# A minibinder for restriction endonuclease subunit S

An arginine, able both to pair with acids and to lend its long side chain to packing, sits among the nonpolar residues of a mostly helical site on restriction endonuclease subunit S from Actinomycetes.

Target sequence: MPCIHYGQIYTKYGLFASKSYTFIDSECASKQRFAHKNDIVMAVTSENIEDVCKCVAWFGEEDAAVSGHSAIIRHNQNAKYLVYYFHSSMFFLQKKKLAHGTKVIEVTPSDLLDVKIPVPPLEVQRQIVQILDRFDALCNDLTQGLPAEIEARRKQYEYYRDQLLTFKRA

Starting binder sequence: SLEEKMALLKKLQEFLDKAEEDFQRKLKELKENGASKEEQKKLVREFYKALDDEMPEFVKEWAKAN

The predicted pose of the binder on its target:
Amino acid sequence: MPCIHYGQIYTKYGLFASKSYTFIDSECASKQRFAHKNDIVMAVTSENIEDVCKCVAWFGEEDAAVSGHSAIIRHNQNAKYLVYYFHSSMFFLQKKKLAHGTKVIEVTPSDLLDVKIPVPPLEVQRQIVQILDRFDALCNDLTQGLPAEIEARRKQYEYYRDQLLTFKRA
Amino acid sequence: SLEEKMALLKKLQEFLDKAEEDFQRKLKELKENGASKEEQKKLVREFYKALDDEMPEFVKEWAKAN
């Protein structure tokens, strides 16, 4: 059965996945926590601040076993919208304040309760996700093989992502 | 308003539709004519310039709506 290892979240997975890179047998699986379809799996420990709290939305048809050092986030929002927010500069600033440690960096599940996420209507979330998916595809497809161009376009993408994910109180 | 947010997002998506369609058409022509990798890179830069020209007004209007 599928298994998500926390280190793979920041080394191998993109923002969402329907298939895992590893599997465990059913005997070992009985001892694990499981991510359901639409859950978010977040790596809550890492060797650096950039990778801690990176996450993936699980869209696989089977439940996935989840390793230690990971949080499973269940929600009633757009999963990709949340994952995009968790990779935004606004969330990065929040996780910097919440993170503990120097060689092994951790953000605990209780720390995650203090995270503030803007939650517009689901239709707005869906539209934002569609645009962000297009930006991500453009950034990956159009800039491959051009190191300086890749860096400039990644920064442009991050700026546009952050603008789309910024909401006022009203 | 919600209506303003949705209209802005739709307008941006329509711009992207046109820009990506134009880019893909031009890229296909370049590849069929055996164009160099440098010519293809120039087309990519032209696409991003069009996006950079469009986005400042969108960002301004998005901030007003939100």

That arginine is Arg134. Below, residues numbered above 120 belong to the target, and residues 1 to 66 to the two-helix binder. All structures and binding effects were computed, not measured. Each design was made from the best so far, called the parent sequence, and compared with it.

Design 1. The predicted affinity of the Leu2→Gly + Glu20→Asp + Val44→Leu variant seemed about the same as that of the parent sequence, which was kept. Gly2 lost the target's Pro121, Leu44 lost Leu142, and the shorter Asp20 gave up the Arg134 salt bridge. A new bridge between binder Arg45 and target Glu149 may have compensated.

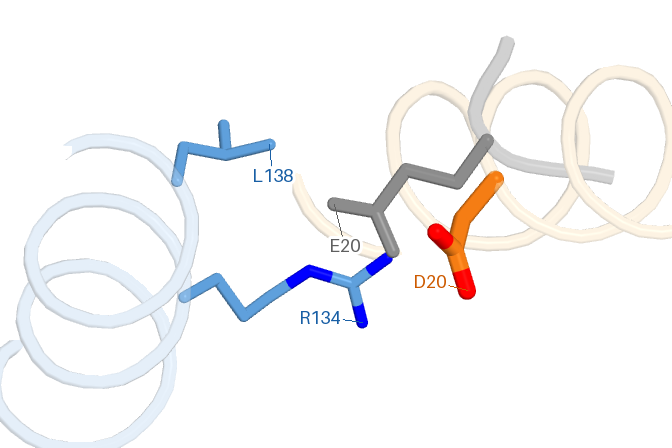
Glu20→Asp with the old side chain in gray, the new in orange, and target Arg134 and Leu138 in blue. Here and below, any dashes link polar atoms that lie close in one sampled model; a bond that most other predictions lack is treated as absent in the text.

Design 2. As a pair, Leu9→Phe + Leu51→Ile appeared to favor predicted binding, and both were carried forward. On the first helix, Phe9 kept leucine's contacts with Gln127, Ile128 and Ile131 and also reached Val124. Ile51, on the second, only grazed the target. The larger ring may have filled its patch better, though neither change was tested alone.

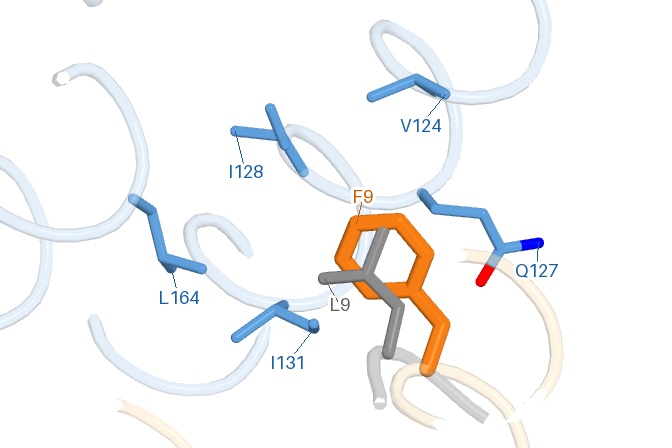
Leu9→Phe with target Val124, Gln127, Ile128, Ile131 and Leu164.

Design 3. Phe9→Leu + Phe47→Met + Tyr48→Glu was predicted to leave binding roughly unchanged and was not adopted. Leu9 let go of Val124, while Met47 still lay against Leu138. Glu48 stayed against Arg153 but lost tyrosine's hydrogen bond to the Leu138 backbone. In this combination, the three rings seemed replaceable.

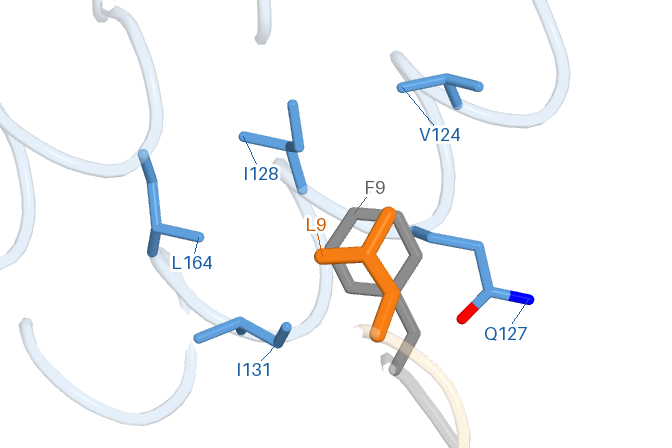
Phe9→Leu with target Val124, Gln127, Ile128, Ile131 and Leu164.

Design 4. As modelled, the Phe9→Tyr + Tyr48→Met + Asp52→Glu variant may well have bound far less tightly than the parent sequence, and it was dropped. It could not be placed reliably on the target, so contacts offered no explanation. One possibility is that a hydroxyl at position 9 suited the nonpolar Ile128 and Ile131 poorly.

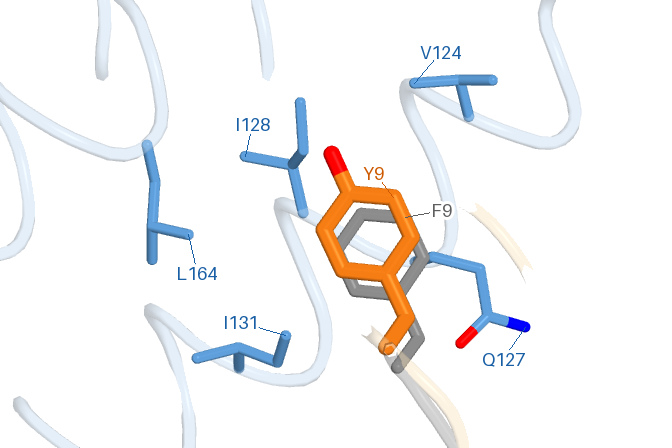
Phe9→Tyr with target Val124, Gln127, Ile128, Ile131 and Leu164.

Design 5. The computed affinity of the Phe23→Ser + Lys31→Leu variant seemed far lower, so the parent sequence stood. Neither first-helix position held a steady target contact before or after, though binder Leu16 lost its backbone hydrogen bond to Arg134. The contacts explained little; removing a bulky ring may have loosened the binder's own fold.

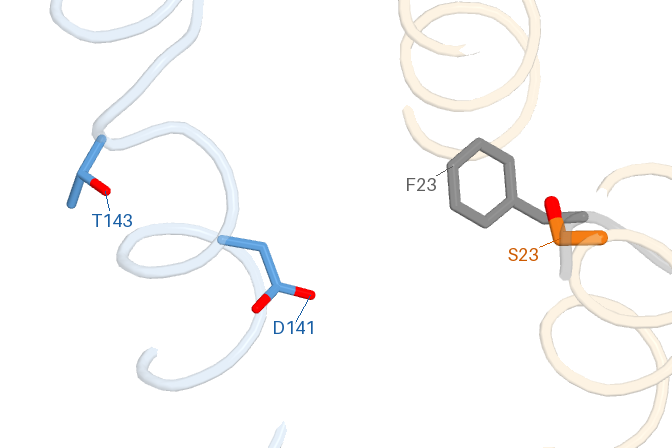
Phe23→Ser with target Asp141 and Thr143.

Design 6. Taken together, Phe9→Met + Phe58→Asn appeared to disfavor predicted binding strongly, and both were discarded. No dependable model of the complex emerged. In the parent sequence, Phe9 had covered Ile128 and Ile131, and Phe58 had rested on Leu164, so a flexible chain and a small amide plausibly left nonpolar surface uncovered.

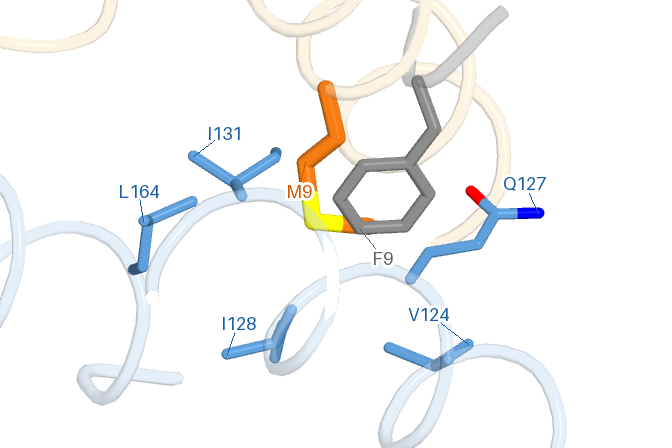
Phe9→Met with target Val124, Gln127, Ile128, Ile131 and Leu164.

Design 7. Glu20→Asp + Leu27→Ala + Tyr48→His was predicted to weaken binding greatly and was set aside. Asp20 again lost the Arg134 salt bridge, and His48 hydrogen-bonded to Tyr157 instead of the Leu138 backbone. Since design 1 had tolerated Asp20, suspicion fell on His48, on lost internal packing at position 27, which had no steady target contact, or on the combination.

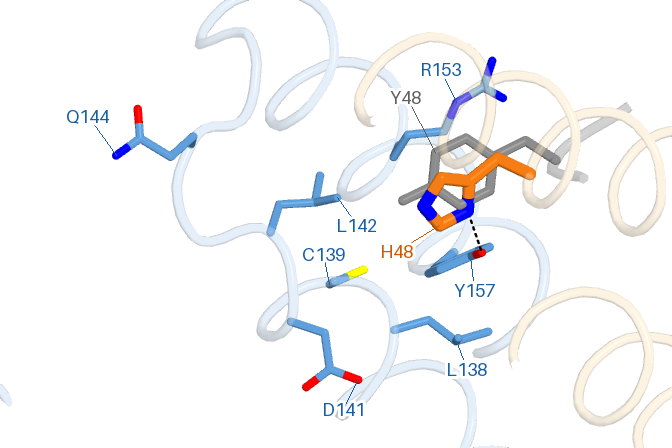
Tyr48→His with target residues including Leu138, Leu142, Arg153 and Tyr157.

Design 8. By prediction, the Leu12→Trp + Leu16→Glu + Val44→Gln variant may well have bound much less tightly, and it was not kept. Trp12 only brushed Ile131, where leucine had packed. Glu16 formed a salt bridge with Arg134 but lost the backbone hydrogen bond and the contact with Phe135, and the binder shifted. An added charge pair apparently could not replace nonpolar packing.

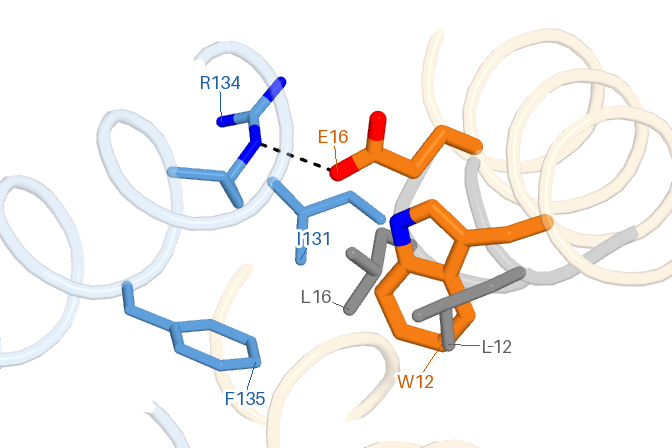
Leu12→Trp + Leu16→Glu with target Ile131, Arg134 and Phe135.

Design 9. The modelled affinity of the Trp62→Tyr + Asn66→Gln variant seemed about level with that of the parent sequence, which remained. Near the binder's C-terminus, Tyr62 held on to Leu164 but lost Phe167 and the hydrogen bond to the Gln163 backbone. Gln66 perhaps offset this by settling against Phe167 and Lys168 and bonding to the Thr166 backbone.

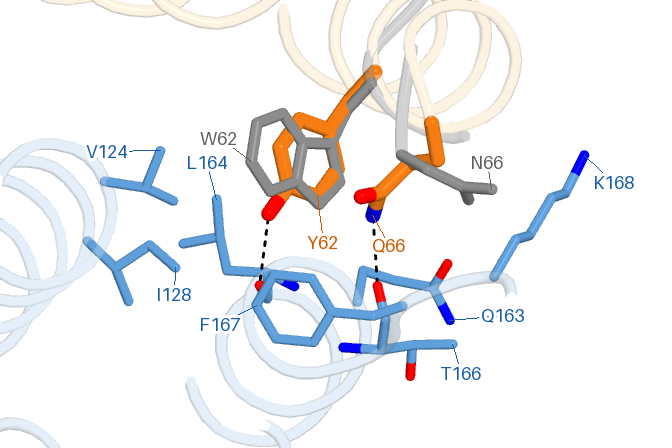
Trp62→Tyr + Asn66→Gln with target residues including Gln163, Leu164, Thr166, Phe167 and Lys168.

Design 10. In combination, Leu2→Ile + Glu20→Tyr appeared to disfavor computed binding sharply, and neither was retained. The binder's placement was too uncertain to read contacts from. Leu2 had scarcely reached Val124, so a bulky ring replacing the acid beside Arg134 seemed the likelier cause.

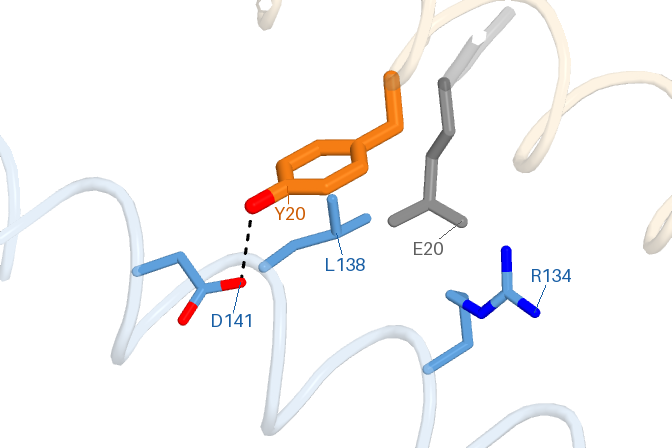
Glu20→Tyr with target Arg134, Leu138 and Asp141.

Design 11. Lys5→Ile + Lys41→Arg + Tyr48→Phe was predicted to strengthen binding and gave the new parent sequence. Ile5 packed against Val124, which lysine had only skimmed, and Arg41 kept the Leu146 contact. Without a hydroxyl, Phe48 lost the backbone hydrogen bond but nestled against Leu138, Leu142 and Thr143 as well as Arg153. Better nonpolar coverage on both helices probably helped.

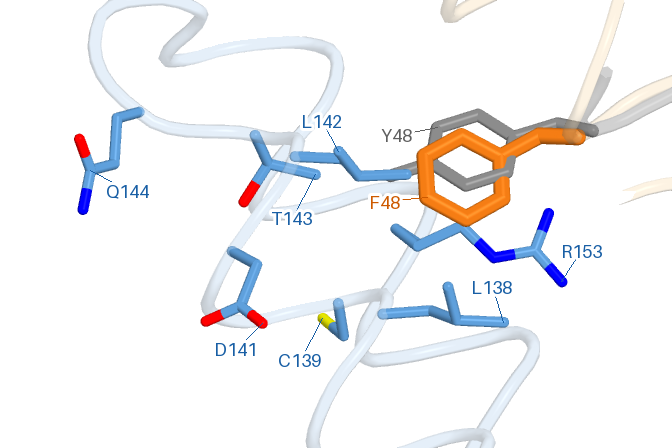
Tyr48→Phe with target residues including Leu138, Leu142, Thr143 and Arg153.

Design 12. As computed, the Phe48→Tyr + Asp52→Asn variant may well have bound less tightly than the parent sequence, and it was dropped. Tyr48 regained its bond to the Leu138 backbone but stopped packing against Leu138 and Thr143. Neutral Asn52 hydrogen-bonded to Gln156 and Tyr160 but lost the Arg153 salt bridge. The new hydrogen bonds seemingly did not repay those losses.

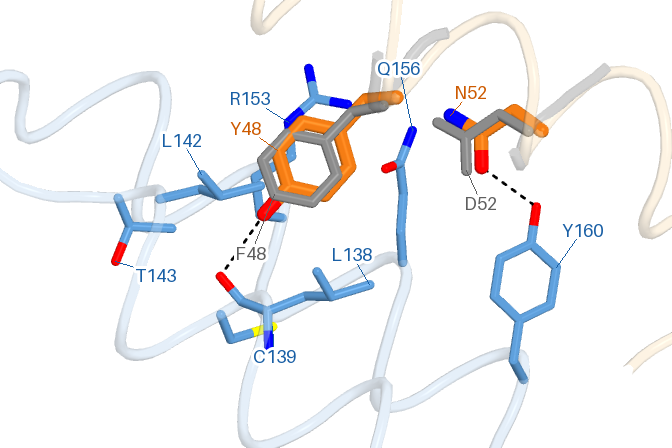
Phe48→Tyr + Asp52→Asn with target residues including Leu138, Arg153, Gln156 and Tyr160.

Design 13. The expected affinity of the Leu16→Val + Glu20→Phe + Arg41→Lys variant seemed far lower, leaving the parent sequence in place. Val16 touched Ile131 but lost Phe135 and the backbone hydrogen bond to Arg134. Phe20 traded the salt bridge for packing against Arg134, Phe135 and Leu138. Lys41 still met Leu146, suggesting that the trouble lay around Arg134.

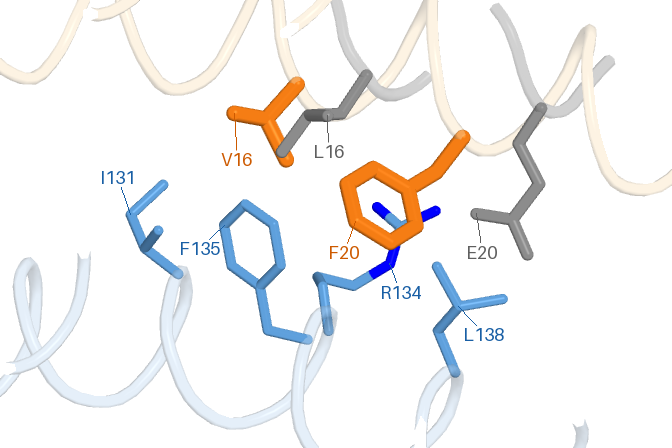
Leu16→Val + Glu20→Phe with target Ile131, Arg134, Phe135 and Leu138.

Design 14. Taken together, Phe9→Val + Leu16→Val appeared to disfavor modelled binding heavily, and both were discarded. Val9 no longer reached Ile128, and Val16 again lost Phe135 and the backbone bond. Valine is short and forms helices less readily than leucine, so both reach and helix stability may have suffered.

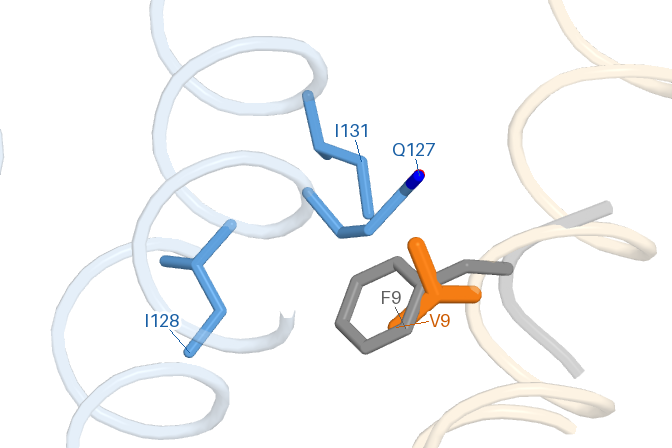
Phe9→Val with target Gln127, Ile128 and Ile131.

Design 15. Ile51→Thr + Met55→Glu was predicted to weaken binding severely and was not adopted. No trustworthy arrangement of the complex was found. Both original side chains had lain against Phe135, and Met55 against Tyr160 too, so burying polar or charged groups on these rings was probably costly.

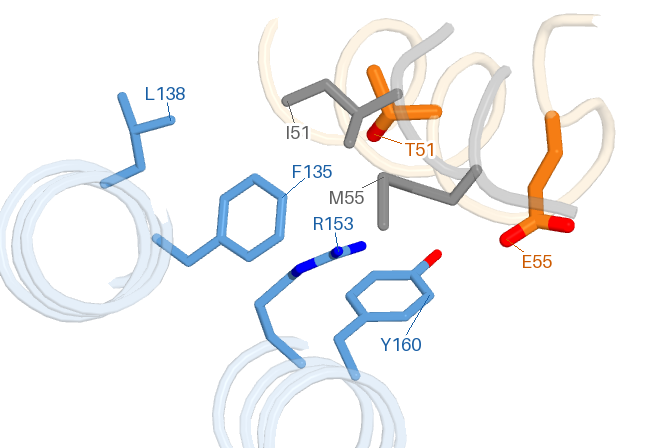
Ile51→Thr + Met55→Glu, laid onto the pose of the parent sequence, with target Phe135, Leu138, Arg153 and Tyr160.

Design 16. By prediction, the Val59→Leu + Trp62→Tyr variant may well have bound more tightly than the parent sequence, and both changes were kept. Valine had met only Gln163, whereas Leu59 also reached Tyr160 and Leu164. Tyr62 covered less of the target than tryptophan, touching Leu164 and bonding to its backbone. Tyr62 had brought no gain alongside Gln66 in design 9, which pointed toward Leu59 without isolating it.

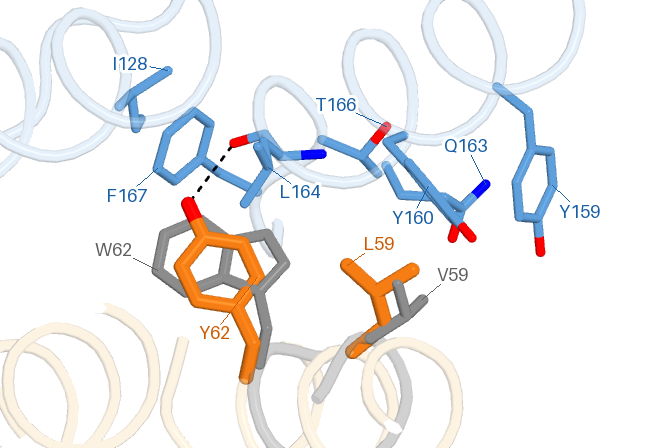
Val59→Leu + Trp62→Tyr with target residues including Tyr160, Gln163, Leu164 and Phe167.

Design 16 was the best overall, with a confidently modelled interface and far better predicted binding than the start. It carried Lys5→Ile + Leu9→Phe + Lys41→Arg + Tyr48→Phe + Leu51→Ile + Val59→Leu + Trp62→Tyr.

Final binder sequence: SLEEIMALFKKLQEFLDKAEEDFQRKLKELKENGASKEEQRKLVREFFKAIDDEMPEFLKEYAKAN

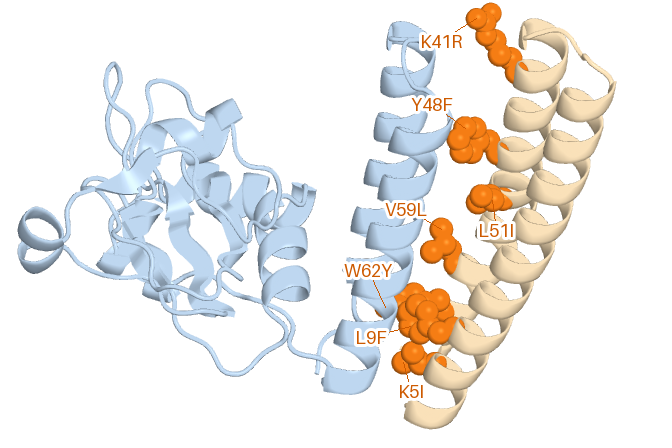
The final complex, with the target in pale blue, the binder in pale orange and side chains that differ from the start as orange spheres.

The predictions favored a long nonpolar face across both binder helices. On the first, Ile5, Phe9, Leu12 and Leu16 covered the target's Val124, Ile128, Ile131 and Phe135. On the second, Phe48 met Leu138 and Leu142, Ile51 and Met55 met Phe135, and Phe58, Leu59 and Tyr62 gathered around Leu164. Acids at 17 and 20 paired with Arg134, and one at 52 with Arg153, though the bridge from 20 was not always needed. With the caution that changes always came in groups, the predictions argued against valine at 9 and 16, tyrosine at 9, rings at 20, small residues at 23 and 27, and polar or charged side chains at 16, 51, 55 and 58.